The target was a type III secretion system chaperone from Succinivibrio. Its site combines an exposed strand, a neighboring patch of leucines and isoleucines, and a helical face mixing hydrophobic and charged side chains.

Target sequence: MKSDELLKQLGEVLNIELSFTENGYCSVLFDEDEVVFEKFGSQLYLISELGKIQDNMQVLRRVLSANYLGEESGQATISIKEEDDTFVMHRIIDGDIPYPDFEKVLIIFLKAVRYWKEWISIPFPEDADKKNEASVRPDFSIMVDQLS

The starting binder, a 68-residue minibinder: GRRVYVAVVRITEDEDGNLSMRRVAPYVRDEDDDDFRDLEEEYPPWPYDGGNYYYVMVRVYIEEDDDD

The two are predicted to dock like this:
């Protein structure tokens, strides 16, 4: 199913007329989480900004680890948008998938966005680069899971 | 100006992990009004404890600038 048709069917579910702009974008706010739908060729991109980068190696490693095989990112990708110094999540979808599959992907994407926005918003209490990294290691009980 | 279109959807997760989305409230078209706060009270945006559904408020802001 083409990207235009997927967006149109989402609009029918929402009873809101959705369309891409001239530049191929459509922005929708789900609670406090903005998702930008971008049309590119036969593909549809889901894009959401997660928050400001924390300059902390444990944060960066955890986020990078979340991308491994898509297991903790909801099959999306968490990247750094250099110009804004932000973490961004995106998912690329074949525009030919059936709408029910697109809806499932969107729901999973929203759960991943909410989880990682919340996780990223919690600063590490001590981030000195010396040996203190061991002393600020979060204990096992406070390490954040894939909860939505 | 800017117009806002609002919908409330219920997301359901069944025991097999099947996910679906269904609109449950009339949308409210609101340009400079915050009546959708009443929708948040009626359909709280939280995961239902131990349940299989929750609500999400969806908002779309459309610029209706005649200079485009």
């Amino acid at each position: 199913m083409k990207s235009d048709e997927l967006l149109k069917q989402l609009g029918e579910v929402l009873n809101i007329e959705l369309s891409f702009t001239e530049n191929g974008y459509c922005s929708v706010l789900f609670d406090e989480d903005e998702v930008v739908f971008e049309k590119f060729g036969s593909q549809l991109y889901l894009i959401s900004e997660l928050g400001k980068i924390q300059d902390n190696m444990q944060v960066l490693r955890r986020v990078l680890s979340a991308n491994y095989l898509g297991e903790e990112s909801g099959q999306a990708t968490i990247s750094i948008k250099e110009e804004d110094d932000t973490f961004v999540m995106h998912r690329i979808i074949d525009g030919d998938i059936p709408y029910p599959d697109f809806e499932k992907v969107l729901i999973i994407f929203l759960k991943a966005v909410r989880y990682w926005k919340e996780w990223i918003s919690i600063p590490f209490p001590e981030d000195a680069d010396k040996k203190n990294e061991a002393s600020v290691r979060p204990d096992f009980s406070i390490m954040v899971d894939q909860l939505s | 100006g800017r117009r806002v279109y609002v919908a409330v959807v219920r997301i359901t997760e069944d025991e097999d992990g099947n996910l679906s989305m269904r609109r449950v409230a009339p949308y409210v078209r609101d340009e400079d009004d915050d009546d959708f706060r009443d929708l948040e009270e009626e359909y709280p945006p939280w995961p239902y404890d131990g349940g299989n559904y929750y609500y999400v408020m969806v908002r779309v802001y459309i610029e209706e600038d005649d200079d485009d």

All structures, and all judgments of whether binding rose or fell, came from computation rather than measurement. Each round mutated the incumbent, the best binder so far.

## Round 1: Strands one and two

Ala7Glu/Ile11Phe/Glu13Gln/Leu19Gln replaced an alanine touching target Leu14, an isoleucine against target Ile107, a glutamate without a steady partner, and a leucine resting on target Lys104, Ile107 and Ile108. Computationally, the mutant bound far less favorably than the incumbent. It could not be placed reliably, perhaps because polar groups now faced hydrophobic surfaces.

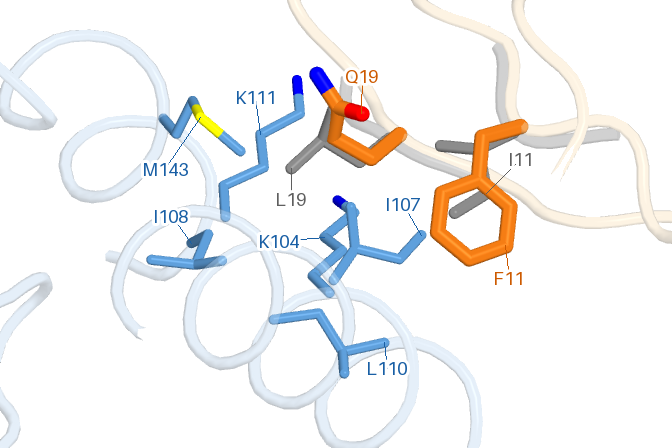
Leu19Gln and Ile11Phe near target Lys104, Ile107 and Ile108, with old side chains gray, new ones orange and target residues blue. The close-ups each come from a single predicted structure, whose polar contacts are dashed; some don't hold up in repeat predictions, and the text doesn't count them.

## Round 2: Facing the helix

Ile11Leu/Leu19Phe changed two binder residues that lay against target Ile107. When the pair was introduced, predicted binding declined. Leu11 kept that contact, while Phe19 traded target Lys104 and Ile108 for Lys111, and binder Met21 reached target Val13. The ring may have fitted leucine's place poorly.

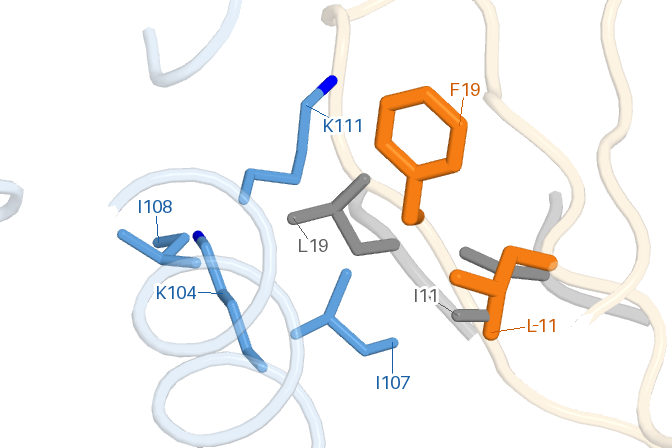
Leu19Phe and Ile11Leu beside target Lys104, Ile107, Ile108 and Lys111.

## Round 3: Across the sheet

In Val6Ala/Arg23Gln/Tyr27Met/Met57Phe, the valine had grazed target Ile16, the arginine had lain against Leu14 and Asn15, the tyrosine had lacked a steady partner, and the methionine had hydrogen-bonded through its backbone to target Asp31. The computed call: much worse. No dependable complex emerged to show why.

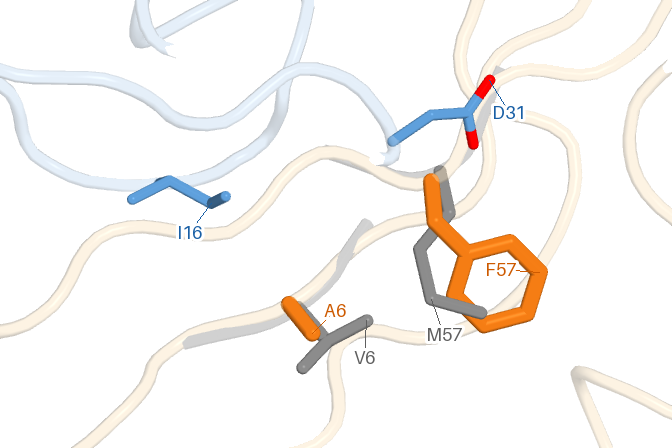
Met57Phe and Val6Ala with target Asp31 and Ile16.

## Round 4: Along the interface

Tyr5Phe/Leu19Glu/Tyr55Ile/Arg59Leu altered residues that respectively touched target Ile16, sat on the helix, brushed Asp31 and paired backbones with Leu29. The mutant was modelled as binding far less well than the incumbent. Its placement was uncertain, though a charge beside target Ile107 and Ile108 was a plausible liability.

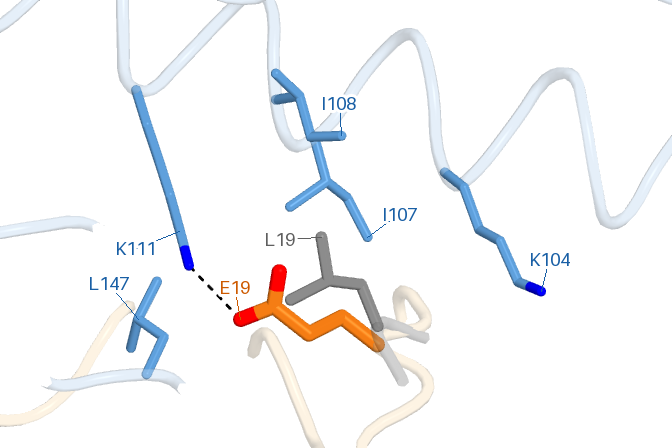
Leu19Glu near target Lys104, Ile107 and Ile108.

## Round 5: Strand two and its loop

Ser20Thr/Tyr27Val changed a serine skimming target Glu103 and Ile107 and a loop tyrosine with no lasting contact. With these mutations, predicted binding improved, making this the incumbent. Thr20 stayed peripheral, but Val27 settled against target Asn15 and Ile16, while binder Ala7 loosened from target Leu14. The compact valine probably suited that patch, although it was not tested alone.

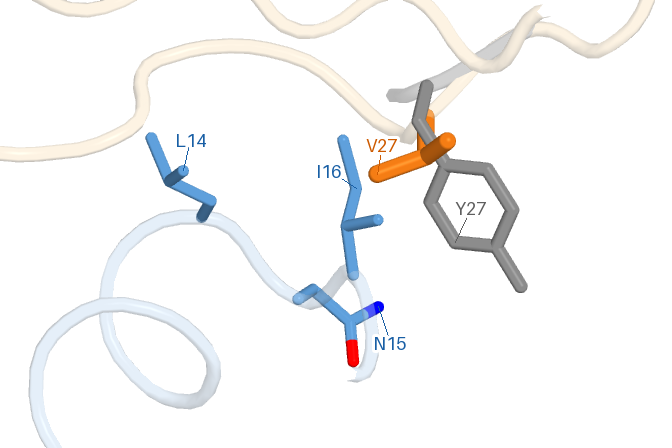
Tyr27Val beside target Leu14, Asn15 and Ile16.

## Round 6: The third strand

Arg59Tyr/Val60Gln replaced the arginine paired with target Leu29 and the valine nestled among target Ile16, Leu18 and Val28. The predicted verdict: much worse. There was no trustworthy pose, but burying glutamine's polar amide among those greasy side chains would probably be costly.

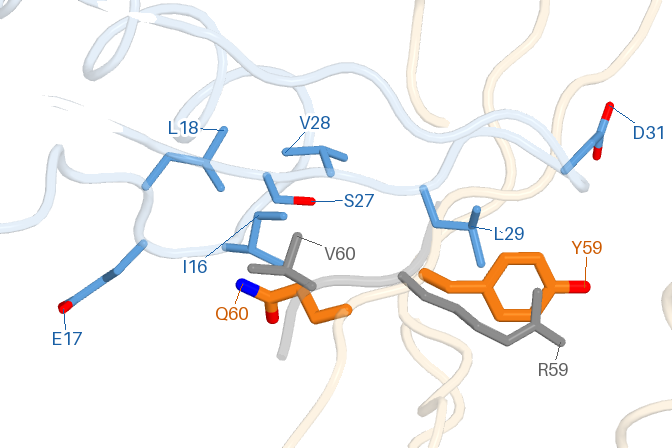
Val60Gln and Arg59Tyr near target Ile16, Leu18, Val28 and Leu29.

## Round 7: Positions 23 and 57

Arg23Thr/Met57Gly changed the residue against target Leu14 and Asn15 and the one bonded to target Asp31. Computationally, this binder compared very unfavorably with the incumbent. Thr23 hydrogen-bonded to the backbone of target Val13 instead, and Gly57 kept its backbone bonds. Flexible glycine may have destabilized the strand, a cost the contacts would not reveal.

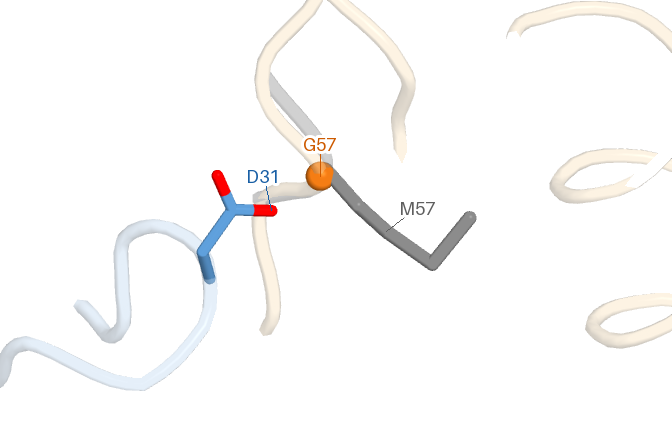
Met57Gly opposite target Asp31.

## Round 8: Branched side chains

Leu19Ile/Val56Thr altered the leucine on the target's helix and a valine against target Phe30. Once both were in place, predicted binding fell. Ile19 retained leucine's partners, and Thr56 touched target Asp31 as well as Phe30. The contacts offered no clear explanation, though a hydroxyl may suit the aromatic neighbor less than a methyl does.

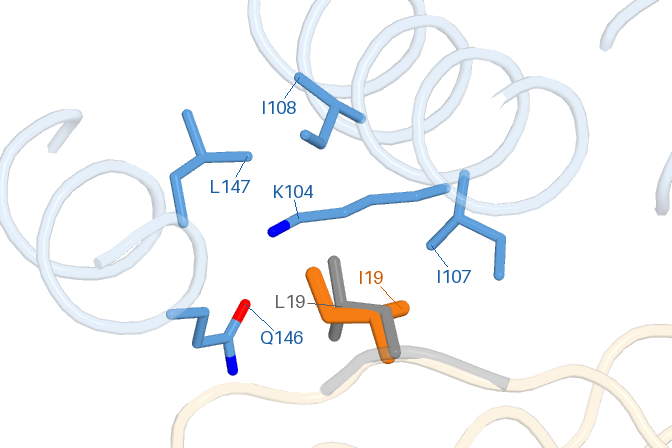
Leu19Ile against target Lys104, Ile107 and Ile108.

## Round 9: Positions 35 and 57

Asp35Glu/Met57Thr changed a helix aspartate with no steady target contact and the methionine paired with target Asp31. The computed call: better, and both mutations were carried forward. Glu35 remained uninvolved, Thr57 preserved the backbone bonds, and binder Val56 gained contact with Asp31. Threonine favors strands and may have steadied this one, consistent with the glycine result.

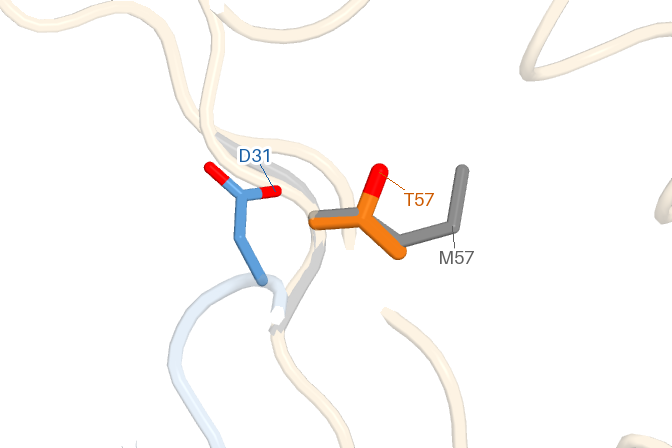
Met57Thr opposite target Asp31.

## Round 10: Four scattered positions

Ile11Gln/Arg23Leu/Asn52His/Tyr55Trp replaced the isoleucine on target Ile107, the arginine on Leu14 and Asn15, an unengaged loop asparagine, and a tyrosine grazing target Asp31. The mutant was predicted to bind far less favorably than the incumbent. It found no reliable position; losing hydrophobic contact with Ile107 was one possible cause.

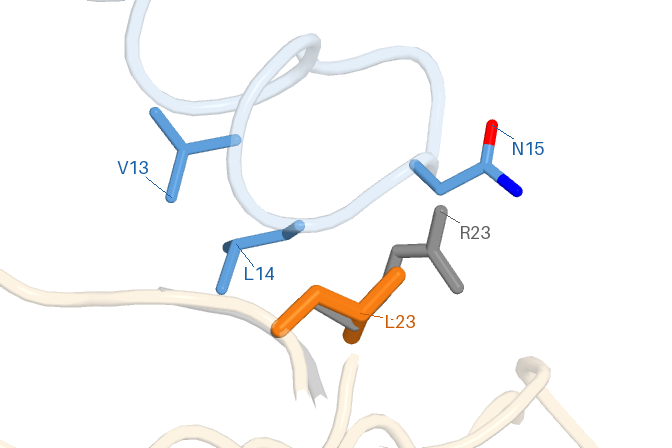
Arg23Leu near target Val13, Leu14 and Asn15.

## Round 11: Positions 23 and 54

Arg23Asn/Tyr54Trp changed the arginine beside target Leu14 and Asn15 and a tyrosine against target Lys111. With this pair, modelled binding weakened. Asn23 only brushed target Val13 and Leu14, Trp54 added contact with Ile107, and binder Val56 lost target Asp31. The larger ring may have nudged the strand aside.

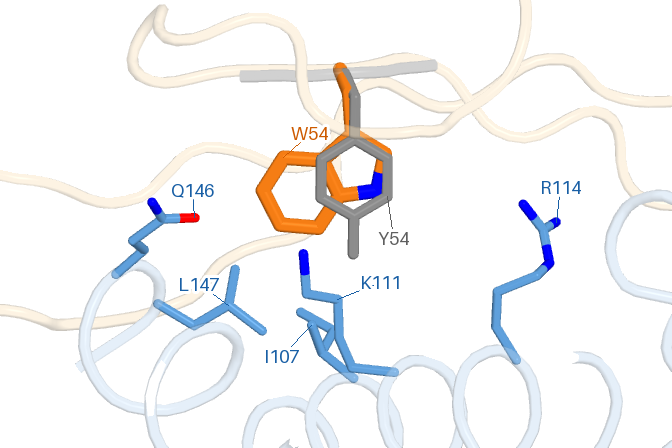
Tyr54Trp near target Ile107, Lys111 and Arg114.

## Round 12: Around the loop

In Arg23Thr/Pro26Val/Val27Tyr/Ile62Val, the arginine had touched target Leu14 and Asn15, the proline nothing consistently, and the valine Asn15 and Ile16, while the isoleucine had skimmed Ile16 and Glu17. The predicted verdict: worse. Thr23 bonded to target Val13's backbone and Val26 met Asn15, but Tyr27 and Val62 had no steady partners. Despite gains elsewhere, giving up Val27's contacts probably hurt, echoing round 5.

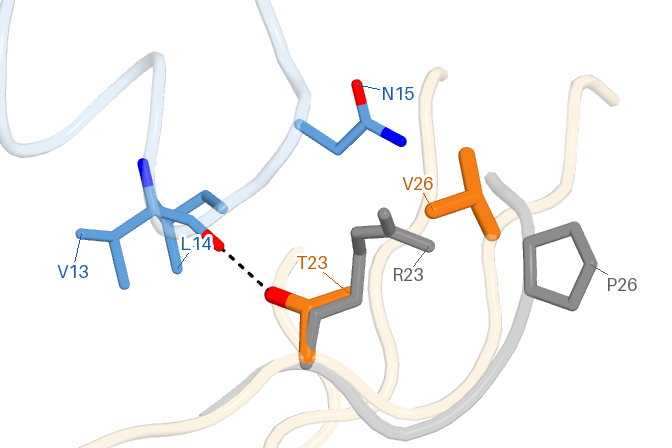
Arg23Thr and Pro26Val beside target Val13, Leu14 and Asn15.

## Round 13: Positions 19 and 45

Leu19Tyr/Pro45Asn replaced the leucine on target Lys104, Ile107 and Ile108 and a proline just reaching target Asp31. Computationally, the mutant bound less favorably than the incumbent. Tyr19 hydrogen-bonded to target Lys111 but left Lys104, and Asn45 leaned against Asp31. As with phenylalanine, the ring drew toward Lys111, suggesting a poorer fit than leucine's.

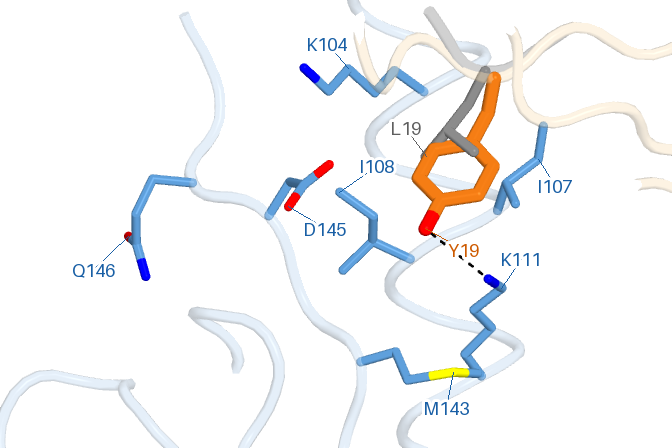
Leu19Tyr beside target Lys104, Ile107, Ile108 and Lys111.

## Round 14: Positions 52 and 59

Asn52Phe/Arg59Asn changed a loop residue without a regular partner and the arginine paired with target Leu29. On introducing them, predicted binding dropped sharply. Phe52 found no partner and Asn59 kept the pairing, but binder Tyr54 and Val56 lost target Lys111 and Asp31, respectively. Asparagine is a poor strand former and may have loosened this segment.

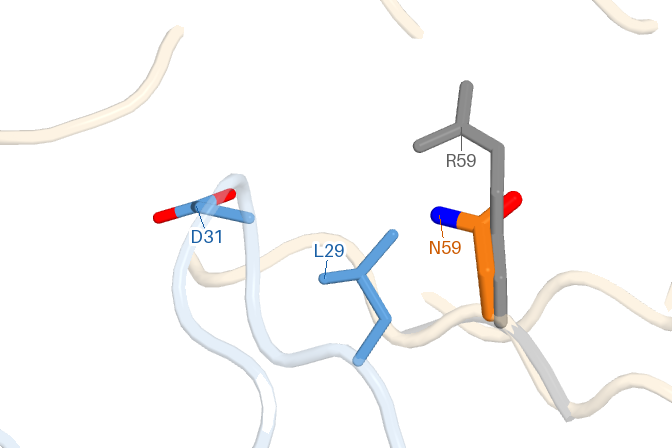
Arg59Asn near target Leu29 and Asp31.

## Round 15: Strands and helix

Arg23Asn/Phe36Val/Glu42Arg/Tyr61Glu altered the arginine on target Leu14 and Asn15, two helix residues without steady target contacts, and a tyrosine brushing target Leu29. The computed call: better, so this became the incumbent. Asn23 hydrogen-bonded to the backbone of target Leu14, while the others had no steady partners. That bond may have helped, but Arg23Asn had not formed it in round 11, so the accompanying mutations probably mattered too.

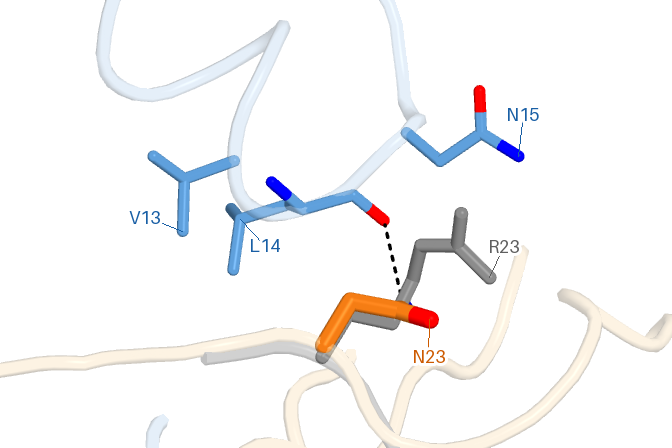
Arg23Asn beside target Val13, Leu14 and Asn15.

## Round 16: Near target Ile16

Ala7Arg/Arg22Phe/Val27Ile/Pro47Ser replaced an alanine grazing target Leu14 and Ile16, an arginine salt-bridged to Glu103, the valine on Asn15 and Ile16, and an unengaged proline. The mutant was predicted to bind far less well than the incumbent. Arg7 bonded to target Leu14's backbone and touched Ile16, Ile27 kept only Ile16, and Ser47 stayed uninvolved. Phe22 merely brushed target Val13, and the lost salt bridge was a likely cost.

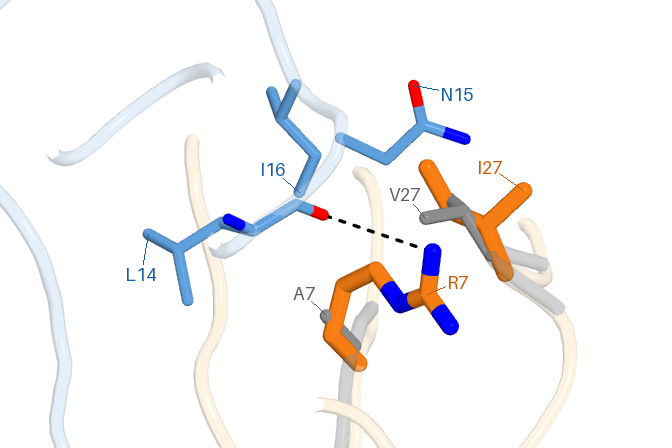
Val27Ile and Ala7Arg near target Leu14, Asn15 and Ile16.

## What the target wants

The best design came from round 15 and carried Ser20Thr/Arg23Asn/Tyr27Val/Asp35Glu/Phe36Val/Glu42Arg/Met57Thr/Tyr61Glu. It was predicted to bind far better than the start, with a confidently modelled interface.

Final sequence: GRRVYVAVVRITEDEDGNLTMRNVAPVVRDEDDDEVRDLEERYPPWPYDGGNYYYVTVRVEIEEDDDD

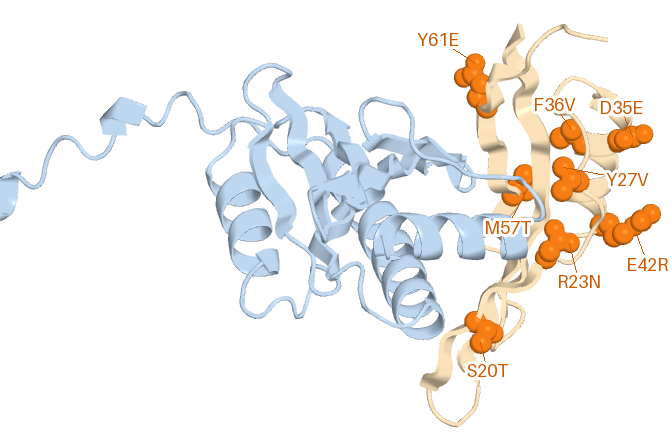
The final complex, with the target pale blue, the binder pale orange and side chains that differ from the start as orange spheres.

The predictions favored a firm binder strand pairing with the target's, through Thr57 to target Asp31 and Arg59 to target Leu29. Hydrophobic side chains flanked it: Val56 and Val58 against target Phe30, and Val60 among target Ile16, Leu18 and Val28. Binder Tyr5 and a compact Val27 also covered Ile16.

On the target's helix, they favored aliphatic Ile11 and Leu19, alongside Met21, around target Ile107. Binder Tyr54 and Trp46 lay against target Lys111 and Arg114. Polar groups belonged where they had partners, with Arg22 meeting target Glu103 and Asn23 the backbone of target Leu14.

Although mutations always came in groups, the predictions argued against polar residues at binder positions 11, 19 and 60, aromatic rings at 19, poor strand formers at 57 and 59, and removing the charge at 22.